The target is the adaptor protein ClpS core domain-containing protein from Cytophagales.

Target sequence: MQTIYANQKALPSRKQLTETLIETITESEEQLDASLERELVLFKDEKNELDYIINTLIQVCKLSSGDAFDVVSEANAKGHSTITTGTFNELKPLRKGVCDKNIWVEIL

Starting nanobody, numbered sequentially along the chain: QVQLVESGGGLVQAEGSLRLSCLVSGDTFGANSLGWYRQAPGKQREFVARIAFNGDLYYADSVRGRFTISKDNSKKTLYLQMGSLQPEDTAVYYCRLSGRRSYWGQGTQVTVSS

Here is the predicted structure of the unmutated complex.
């Protein structure tokens, strides 16, 4: 999935949006040890149905149904939402599982 | 609602040992990371140890080899076994559950006398 958007340099890209989000997240007071607390972030998705995304987060990320609903609703309303936090090694398989379902997520 | 309650703190002599416990109540013990932090008077809270939700263990350099983090999922309890304690380990120790949201306990005092 990631190779597709790497070729878009002239328009606002997922990379540019991701870098802007990284700057915002880095300023968060809740990160007491940023080297150990990366974020898995869901981005707004206009192609998939919301229930499909919700069920994917429950199955892959083990969120409760309430948390999955909140994440998807927030991403739809605000453009992005944090699924969970952890180290890169913790988040990598979660990111892969969600991306394999054609849902846009990033580790930031 | 998630609540974290630490216990097991107290006064111990240098080179002694102590075991801290953190009981996690609520419905979110599984797919979250659990850890210990500490704060000495006049200092910022600092990382001590962490169990990632995939089982990986992380320790601050200052405690590596002396402290052991573990958990018991059936009892919903996080542990910190502290050995070879030194006066510099004196602090309030906090349990933390981290994931989509972060939750902290109220802390337990550990005092290491020389």
């Amino acid at each position: 999935m990631q190779t597709i958007y790497a070729n878009q340099k002239a328009l606002p890209s997922r990379k540019q949006l991701t870098e802007t989000l990284i700057e915002t997240i880095t300023e968060s007071e809740e990160q007491l040890d940023a080297s150990l607390e990366r974020e898995l972030v869901l981005f707004k998705d206009e192609k998939n149905e919301l229930d499909y995304i919700i069920n994917t987060l429950i199955q892959v990320c083990k969120l409760s149904s309430g948390d999955a609903f909140d994440v998807v609703s927030e991403a739809n309303a605000k453009g992005h939402s944090t699924i969970t936090t952890g180290t890169f090694n913790e988040l990598k398989p979660l990111r892969k599982g969600v991306c394999d379902k054609n849902i846009w997520v990033e580790i930031l | 609602q998630v609540q974290l309650v630490e216990s097991g703190g107290g006064l111990v002599q240098a080179e002694g040992s102590l075991r801290l416990s953190c009981l996690v109540s609520g419905d979110t013990f599984g797919a979250n990371s659990l850890g210990w932090y500490r704060q000495a008077p006049g200092k910022q809270r600092e990382f001590v140890a962490r169990i990632a939700f995939n089982g990986d263990l992380y320790y601050a350099d200052s405690v590596r080899g002396r402290f052991t983090i573990s958990k018991d999922n059936s009892k919903k309890t996080l542990y910190l076994q502290m050995g070879s304690l030194q006066p510099e380990d004196t602090a309030v120790y906090y349990c933390r559950l981290s994931g989509r949201r972060s939750y902290w306990g109220q802390g337990t005092q550990v005092t290491v006398s020389s």

All structures and binding outcomes described here are computed, not measured.

The first candidate makes G99N and R100S in the binder's CDR3. Gly99 hydrogen-bonds through its backbone to target Thr85, while Arg100 rests on target Val71, pairs with Glu74 and bonds to the Thr82 backbone. In this model, the mutations appear to leave the binder far worse at binding. No reliable pose emerges, perhaps because both disturb its hold on the target's strand.

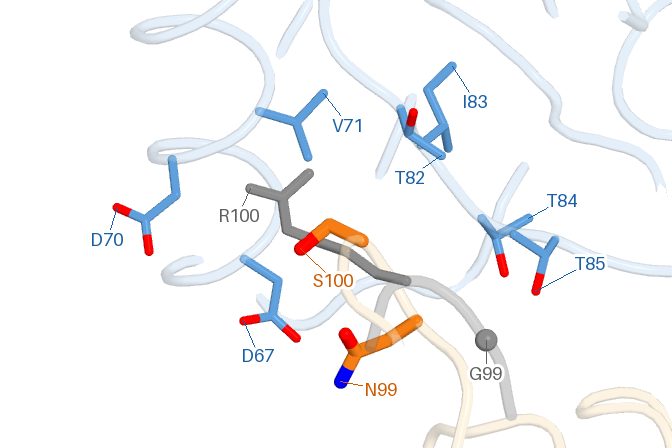
G99N and R100S near target Val71, Thr82 and Thr85, with old side chains gray, new ones orange and target residues blue. Only one of the repeated predictions is pictured each time, with dashes for its possible hydrogen bonds; the discussion ignores those that don't recur across predictions.

R50H and A52K alter CDR2, where Arg50 forms salt bridges with target Glu37 and Glu90, and Ala52 lies against Glu90. Predicted binding is severely impaired. The binder cannot be placed with confidence; histidine may be too short and weakly charged to bridge the glutamates, or lysine too large for alanine's space.

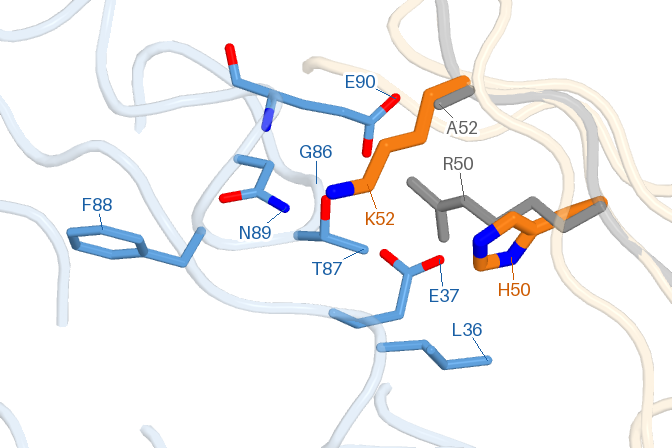
R50H and A52K overlaid on the baseline pose, near target Glu37 and Glu90.

Y58N replaces a CDR2 ring that touches target Leu36 and Thr87, and S98R replaces a CDR3 serine bonded to target Glu37. The binder ends up binding far worse in the prediction. With no dependable structure, crowding by the long arginine is only a possible cause.

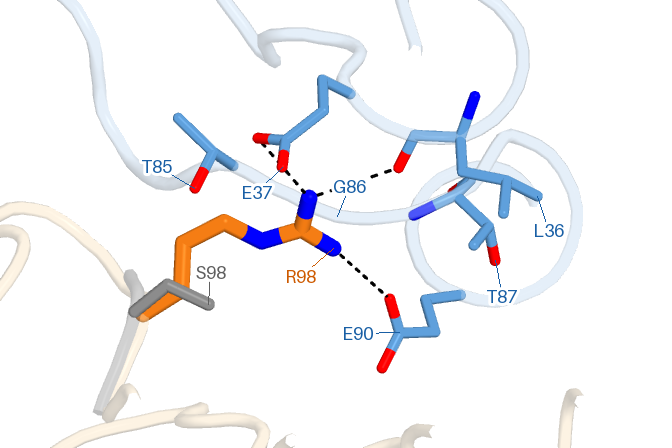
S98R near target Glu37 and Thr85.

N54K changes a CDR2 residue that grazes target Asn89 and Glu90, while G99H enlarges the glycine bonded to target Thr85. This variant will presumably bind much more weakly than the baseline. Its pose is unresolved, but a ring at binder position 99 could keep the two backbones apart.

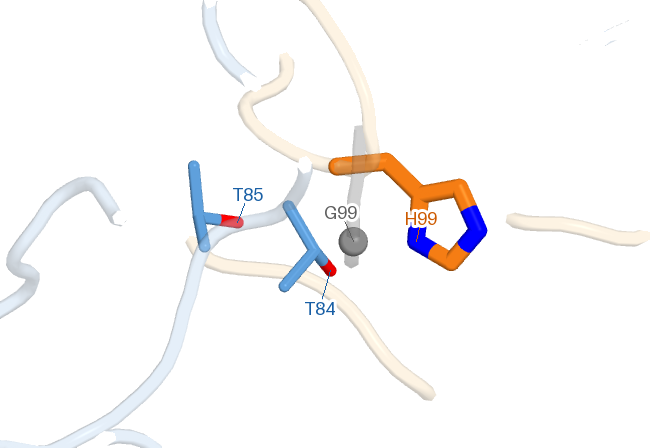
G99H beside target Thr84 and Thr85.

S33T in CDR1 and A52G in CDR2 both face target Glu90, which Ser33 hydrogen-bonds and Ala52 presses against. Per the model, the pair probably enhances recognition of the target. Both new residues make only light contact, while binder Phe53 gains packing against target Leu91 and loses its backbone bond to Glu90. Removing alanine's methyl may let CDR2 settle better, though the two effects are not separated. Both mutations enter the baseline.

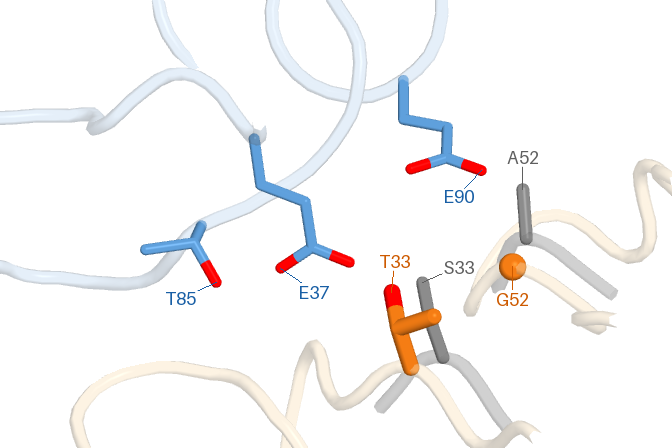
S33T and A52G near target Glu37, Thr85 and Glu90.

T28V and F29Y lie in CDR1. Thr28 has no lasting target contact, and Phe29 skims target Lys62, Leu63, Ser64 and Asp67. In this model, the binder appears no better or worse at binding, so the baseline stays. Tyr29 leans on target Ser64 and Val28 remains free, suggesting that this edge tolerates conservative changes.

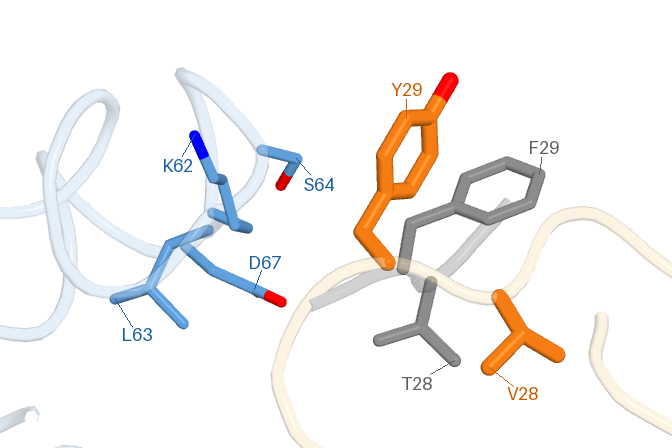
T28V and F29Y, with target Lys62, Leu63, Ser64 and Asp67.

A31H changes a CDR1 alanine that packs against and backbone-bonds to target Thr84. R100L removes the arginine that now reaches target Val71, Glu74, Ser81 and Thr82. Computed binding is greatly impaired, and no trustworthy pose remains. Leucine cannot supply arginine's charge or side-chain hydrogen bonds, a plausible cause, although histidine may contribute.

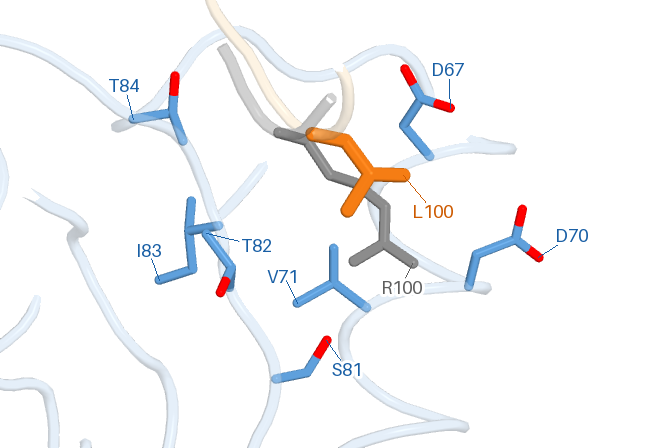
R100L near target Asp67, Val71, Ser81 and Thr82.

G52N adds a side chain where the binder just brushes target Glu90, and R100Y replaces the partner of target Glu74. The binder ends up with far worse predicted binding and no clear placement. Crowding at binder position 52 and lost charge at 100 are both reasonable explanations.

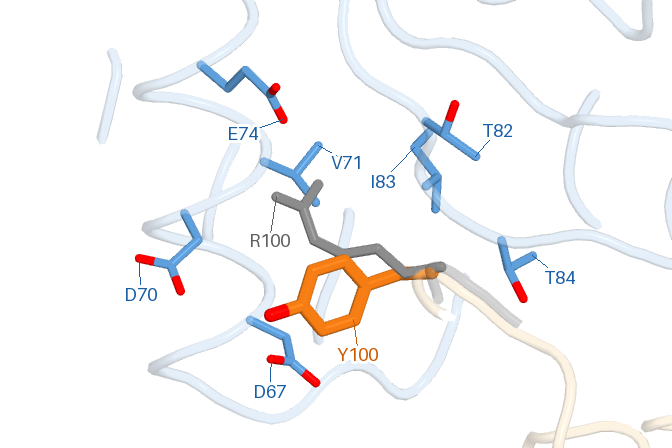
R100Y overlaid on the baseline pose, near target Asp67, Val71 and Glu74.

A31V enlarges the alanine on target Thr84, and S98R lengthens a serine now only loosely touching target Glu37 and Thr85. The variant is expected to bind more weakly than the baseline. Val31 meets target Cys61 and Lys62, and Arg98 forms salt bridges with target Glu37 and Glu39. However, the bond to Thr84 disappears, and binder Phe53 leaves target Leu91. New salt bridges may not repay the cost of fitting a large side chain.

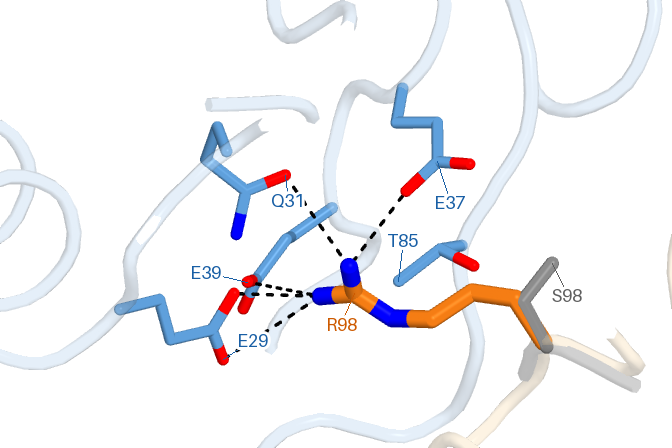
S98R near target Glu37, Glu39 and Thr85.

G52K and F53L change neighbors in CDR2: Gly52 grazes target Glu90, and Phe53 covers target Glu90, Leu91 and Leu94. Per the model, they probably impair recognition severely. No convincing complex forms; lysine may not fit, and leucine may cover this helix less well than a ring.

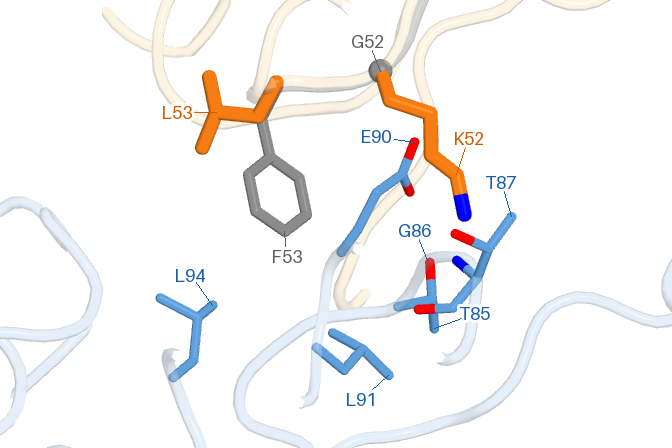
G52K and F53L overlaid on the baseline pose, near target Glu90, Leu91 and Leu94.

S98R with R100F moves an arginine within CDR3, from the position paired with target Glu74 to the one beside target Glu37 and Thr85. In this model, the binder appears far worse at binding, and its pose is uncertain. Net charge is unchanged, so where the charge sits probably matters.

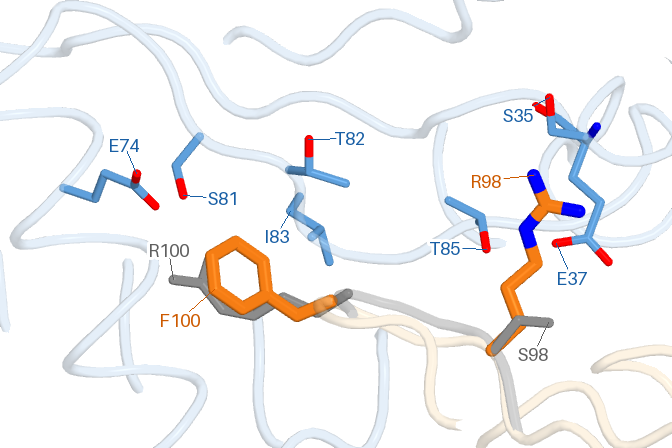
S98R and R100F overlaid on the baseline pose, near target Glu37, Glu74 and Thr85.

F29D replaces the ring skimming target Lys62 through Ser64 and Asp67, while G52T enlarges the glycine beside target Glu90. Modelled binding is sharply impaired, with no credible pose. Aspartate might repel target Asp67, and branched threonine might crowd Glu90.

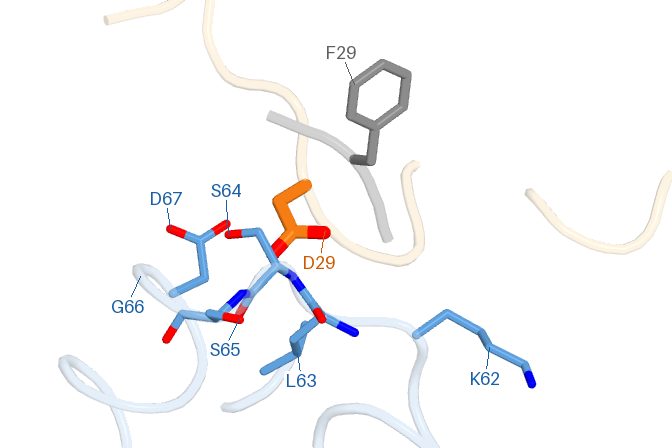
F29D overlaid on the baseline pose, near target Lys62, Ser64 and Asp67.

N54D changes an asparagine now lying against target Glu90, and S98T adds a methyl near target Glu37 and Thr85. The binder ends up binding worse in the calculation. Thr98 keeps serine's light contacts, whereas Asp54 puts a negative charge next to Glu90, making repulsion the likelier cause.

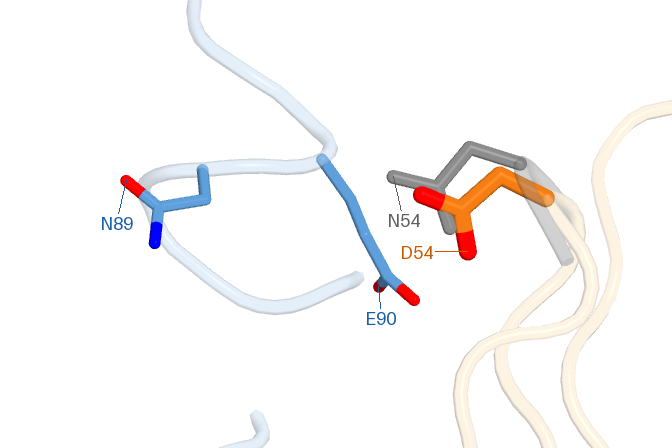
N54D beside target Asn89 and Glu90.

F29H and Y58N replace two aromatic residues, Phe29 lightly touching the target around Ser64 and Tyr58 resting on target Thr87. Predicted binding is on par with the baseline, which is retained. His29 settles against target Ser64 and Asn58 against target Leu36. This tolerance hints that S98R was the greater burden when paired with Y58N earlier.

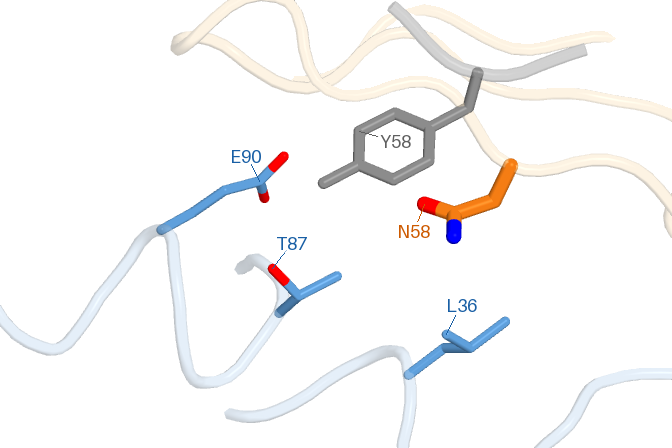
Y58N near target Leu36, Thr87 and Glu90.

R96E reverses a CDR3 charge in faint contact with target Glu37, and G99H replaces the glycine bonded to target Thr85. Per the model, recognition is probably much impaired. The binder finds no definite position, consistent with repulsion from Glu37, obstruction at the strand, or both.

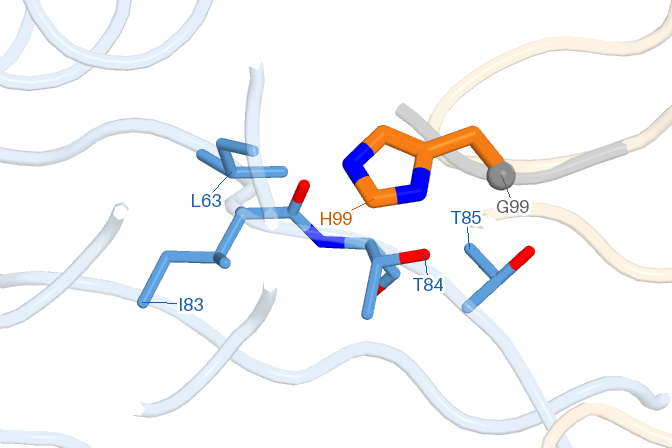
G99H overlaid on the baseline pose, near target Thr84 and Thr85.

A31L extends the alanine on target Thr84, and S98N gives an amide to the position grazing target Glu37 and Thr85. In this model, the pair appears to leave the binder better at binding. Leu31 exchanges Thr84 for packing against target Lys62 and Leu94, while Asn98 hydrogen-bonds to Glu37 and Thr85. Binder Phe53 also recovers its backbone bond to target Glu90. Longer hydrophobic reach and a compact hydrogen-bond donor may both help, and both mutations are carried forward.

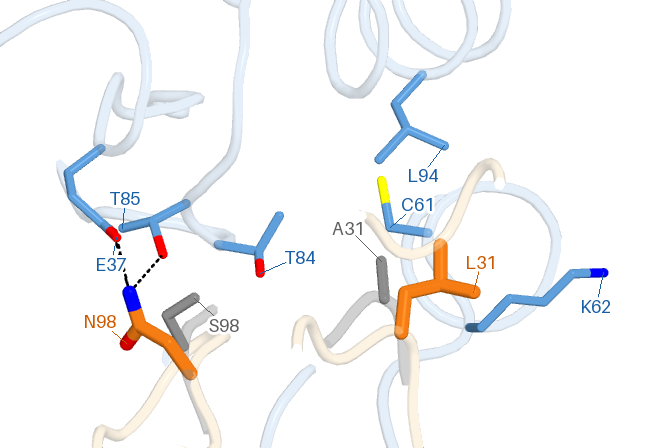
A31L and S98N among target Glu37, Lys62, Thr85 and Leu94.

T33S restores serine where threonine brushes target Glu90, and S102E changes a CDR3 residue with no persistent target contact. Predicted binding is improved, and both join the baseline. Ser33 only skims target Glu37 and Glu90, and Glu102 finds no steady partner. Binder Arg50 gains packing against Glu37, and binder Tyr58 trades target Leu36 for Ala34, but the contacts do not clearly explain the gain.

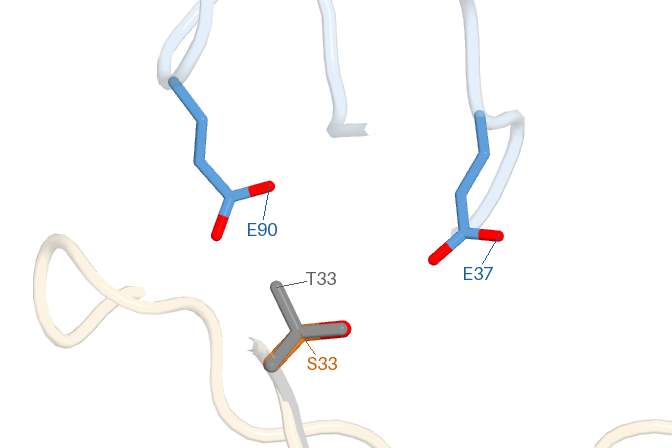
T33S near target Glu37 and Glu90.

R96H removes an arginine now salt-bridged to target Glu37, and G99S adds a small side chain opposite target Thr85. The binder ends up with far worse computed binding. Ser99 keeps the backbone bonds, but His96 loses contact, the pose shifts, and binder Arg50 loses its bridge to target Glu90. Lost charge pairing seems the likelier cause, though serine's effect is not isolated.

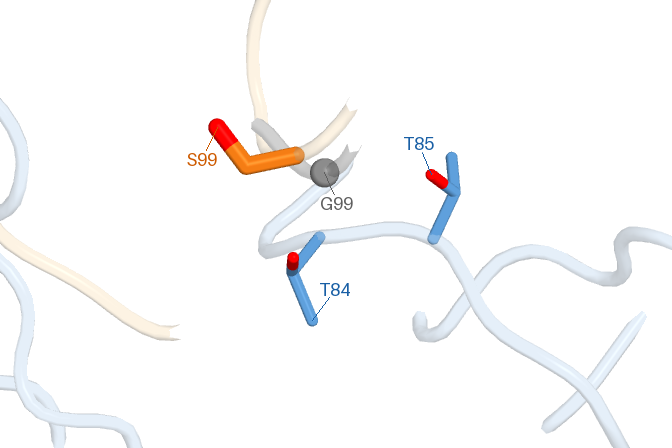
G99S beside target Thr84 and Thr85.

F29T and G30W move bulk along CDR1, where Phe29 lies on target Leu63 and Ser64 and Gly30 scarcely reaches target Lys62. The variant is expected to bind more weakly than the baseline. In a shifted pose, Thr29 makes only slight contact, Trp30 covers target Lys62 and Leu94, and binder Leu31 moves from Lys62 to target Cys61 and Thr84. Tryptophan may be competing for a surface that leucine already serves.

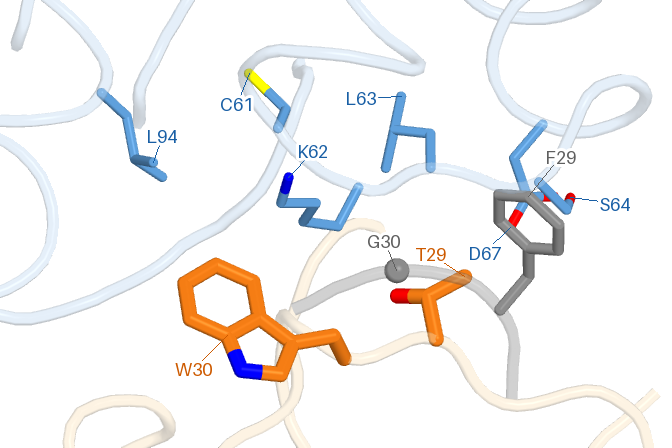
F29T and G30W near target Lys62, Leu63, Ser64 and Leu94, with the old binder overlaid on the new pose.

The best design carries A31L, A52G, S98N and S102E, with position 33 back at serine. It has a confidently modelled interface and is predicted to bind far better than the starting nanobody.

Final sequence: QVQLVESGGGLVQAEGSLRLSCLVSGDTFGLNSLGWYRQAPGKQREFVARIGFNGDLYYADSVRGRFTISKDNSKKTLYLQMGSLQPEDTAVYYCRLNGRREYWGQGTQVTVSS

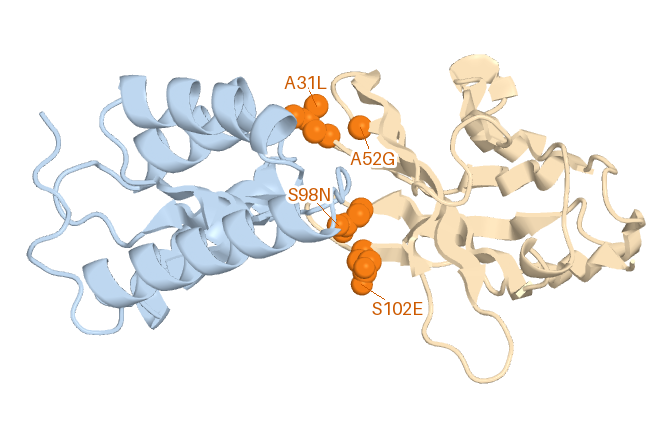
The final complex, with the target pale blue, the binder pale orange and side chains that differ from the start as orange spheres.

The predictions favor a binder that meets this target's acidic residues with well-placed arginines: Arg50 between target Glu37 and Glu90, Arg96 at Glu37, and Arg100 and Arg101 near target Asp67. They also favor Gly99, whose backbone pairs with the target's strand at Thr85, and Gly52 close to Glu90. Around these, binder Leu31 and Phe53 supply hydrophobic packing against target Leu94, and Asn98 offers Glu37 a compact, neutral donor. Binder position 29 accepts other rings, and 58 tolerates asparagine.

Because the mutations come in pairs, individual effects remain inferences. The predictions nonetheless argue against replacing binder Arg50, Arg96 or Arg100, enlarging Gly52 or Gly99, placing arginine at 98 or tryptophan at 30, and putting an acid at 54 beside target Glu90.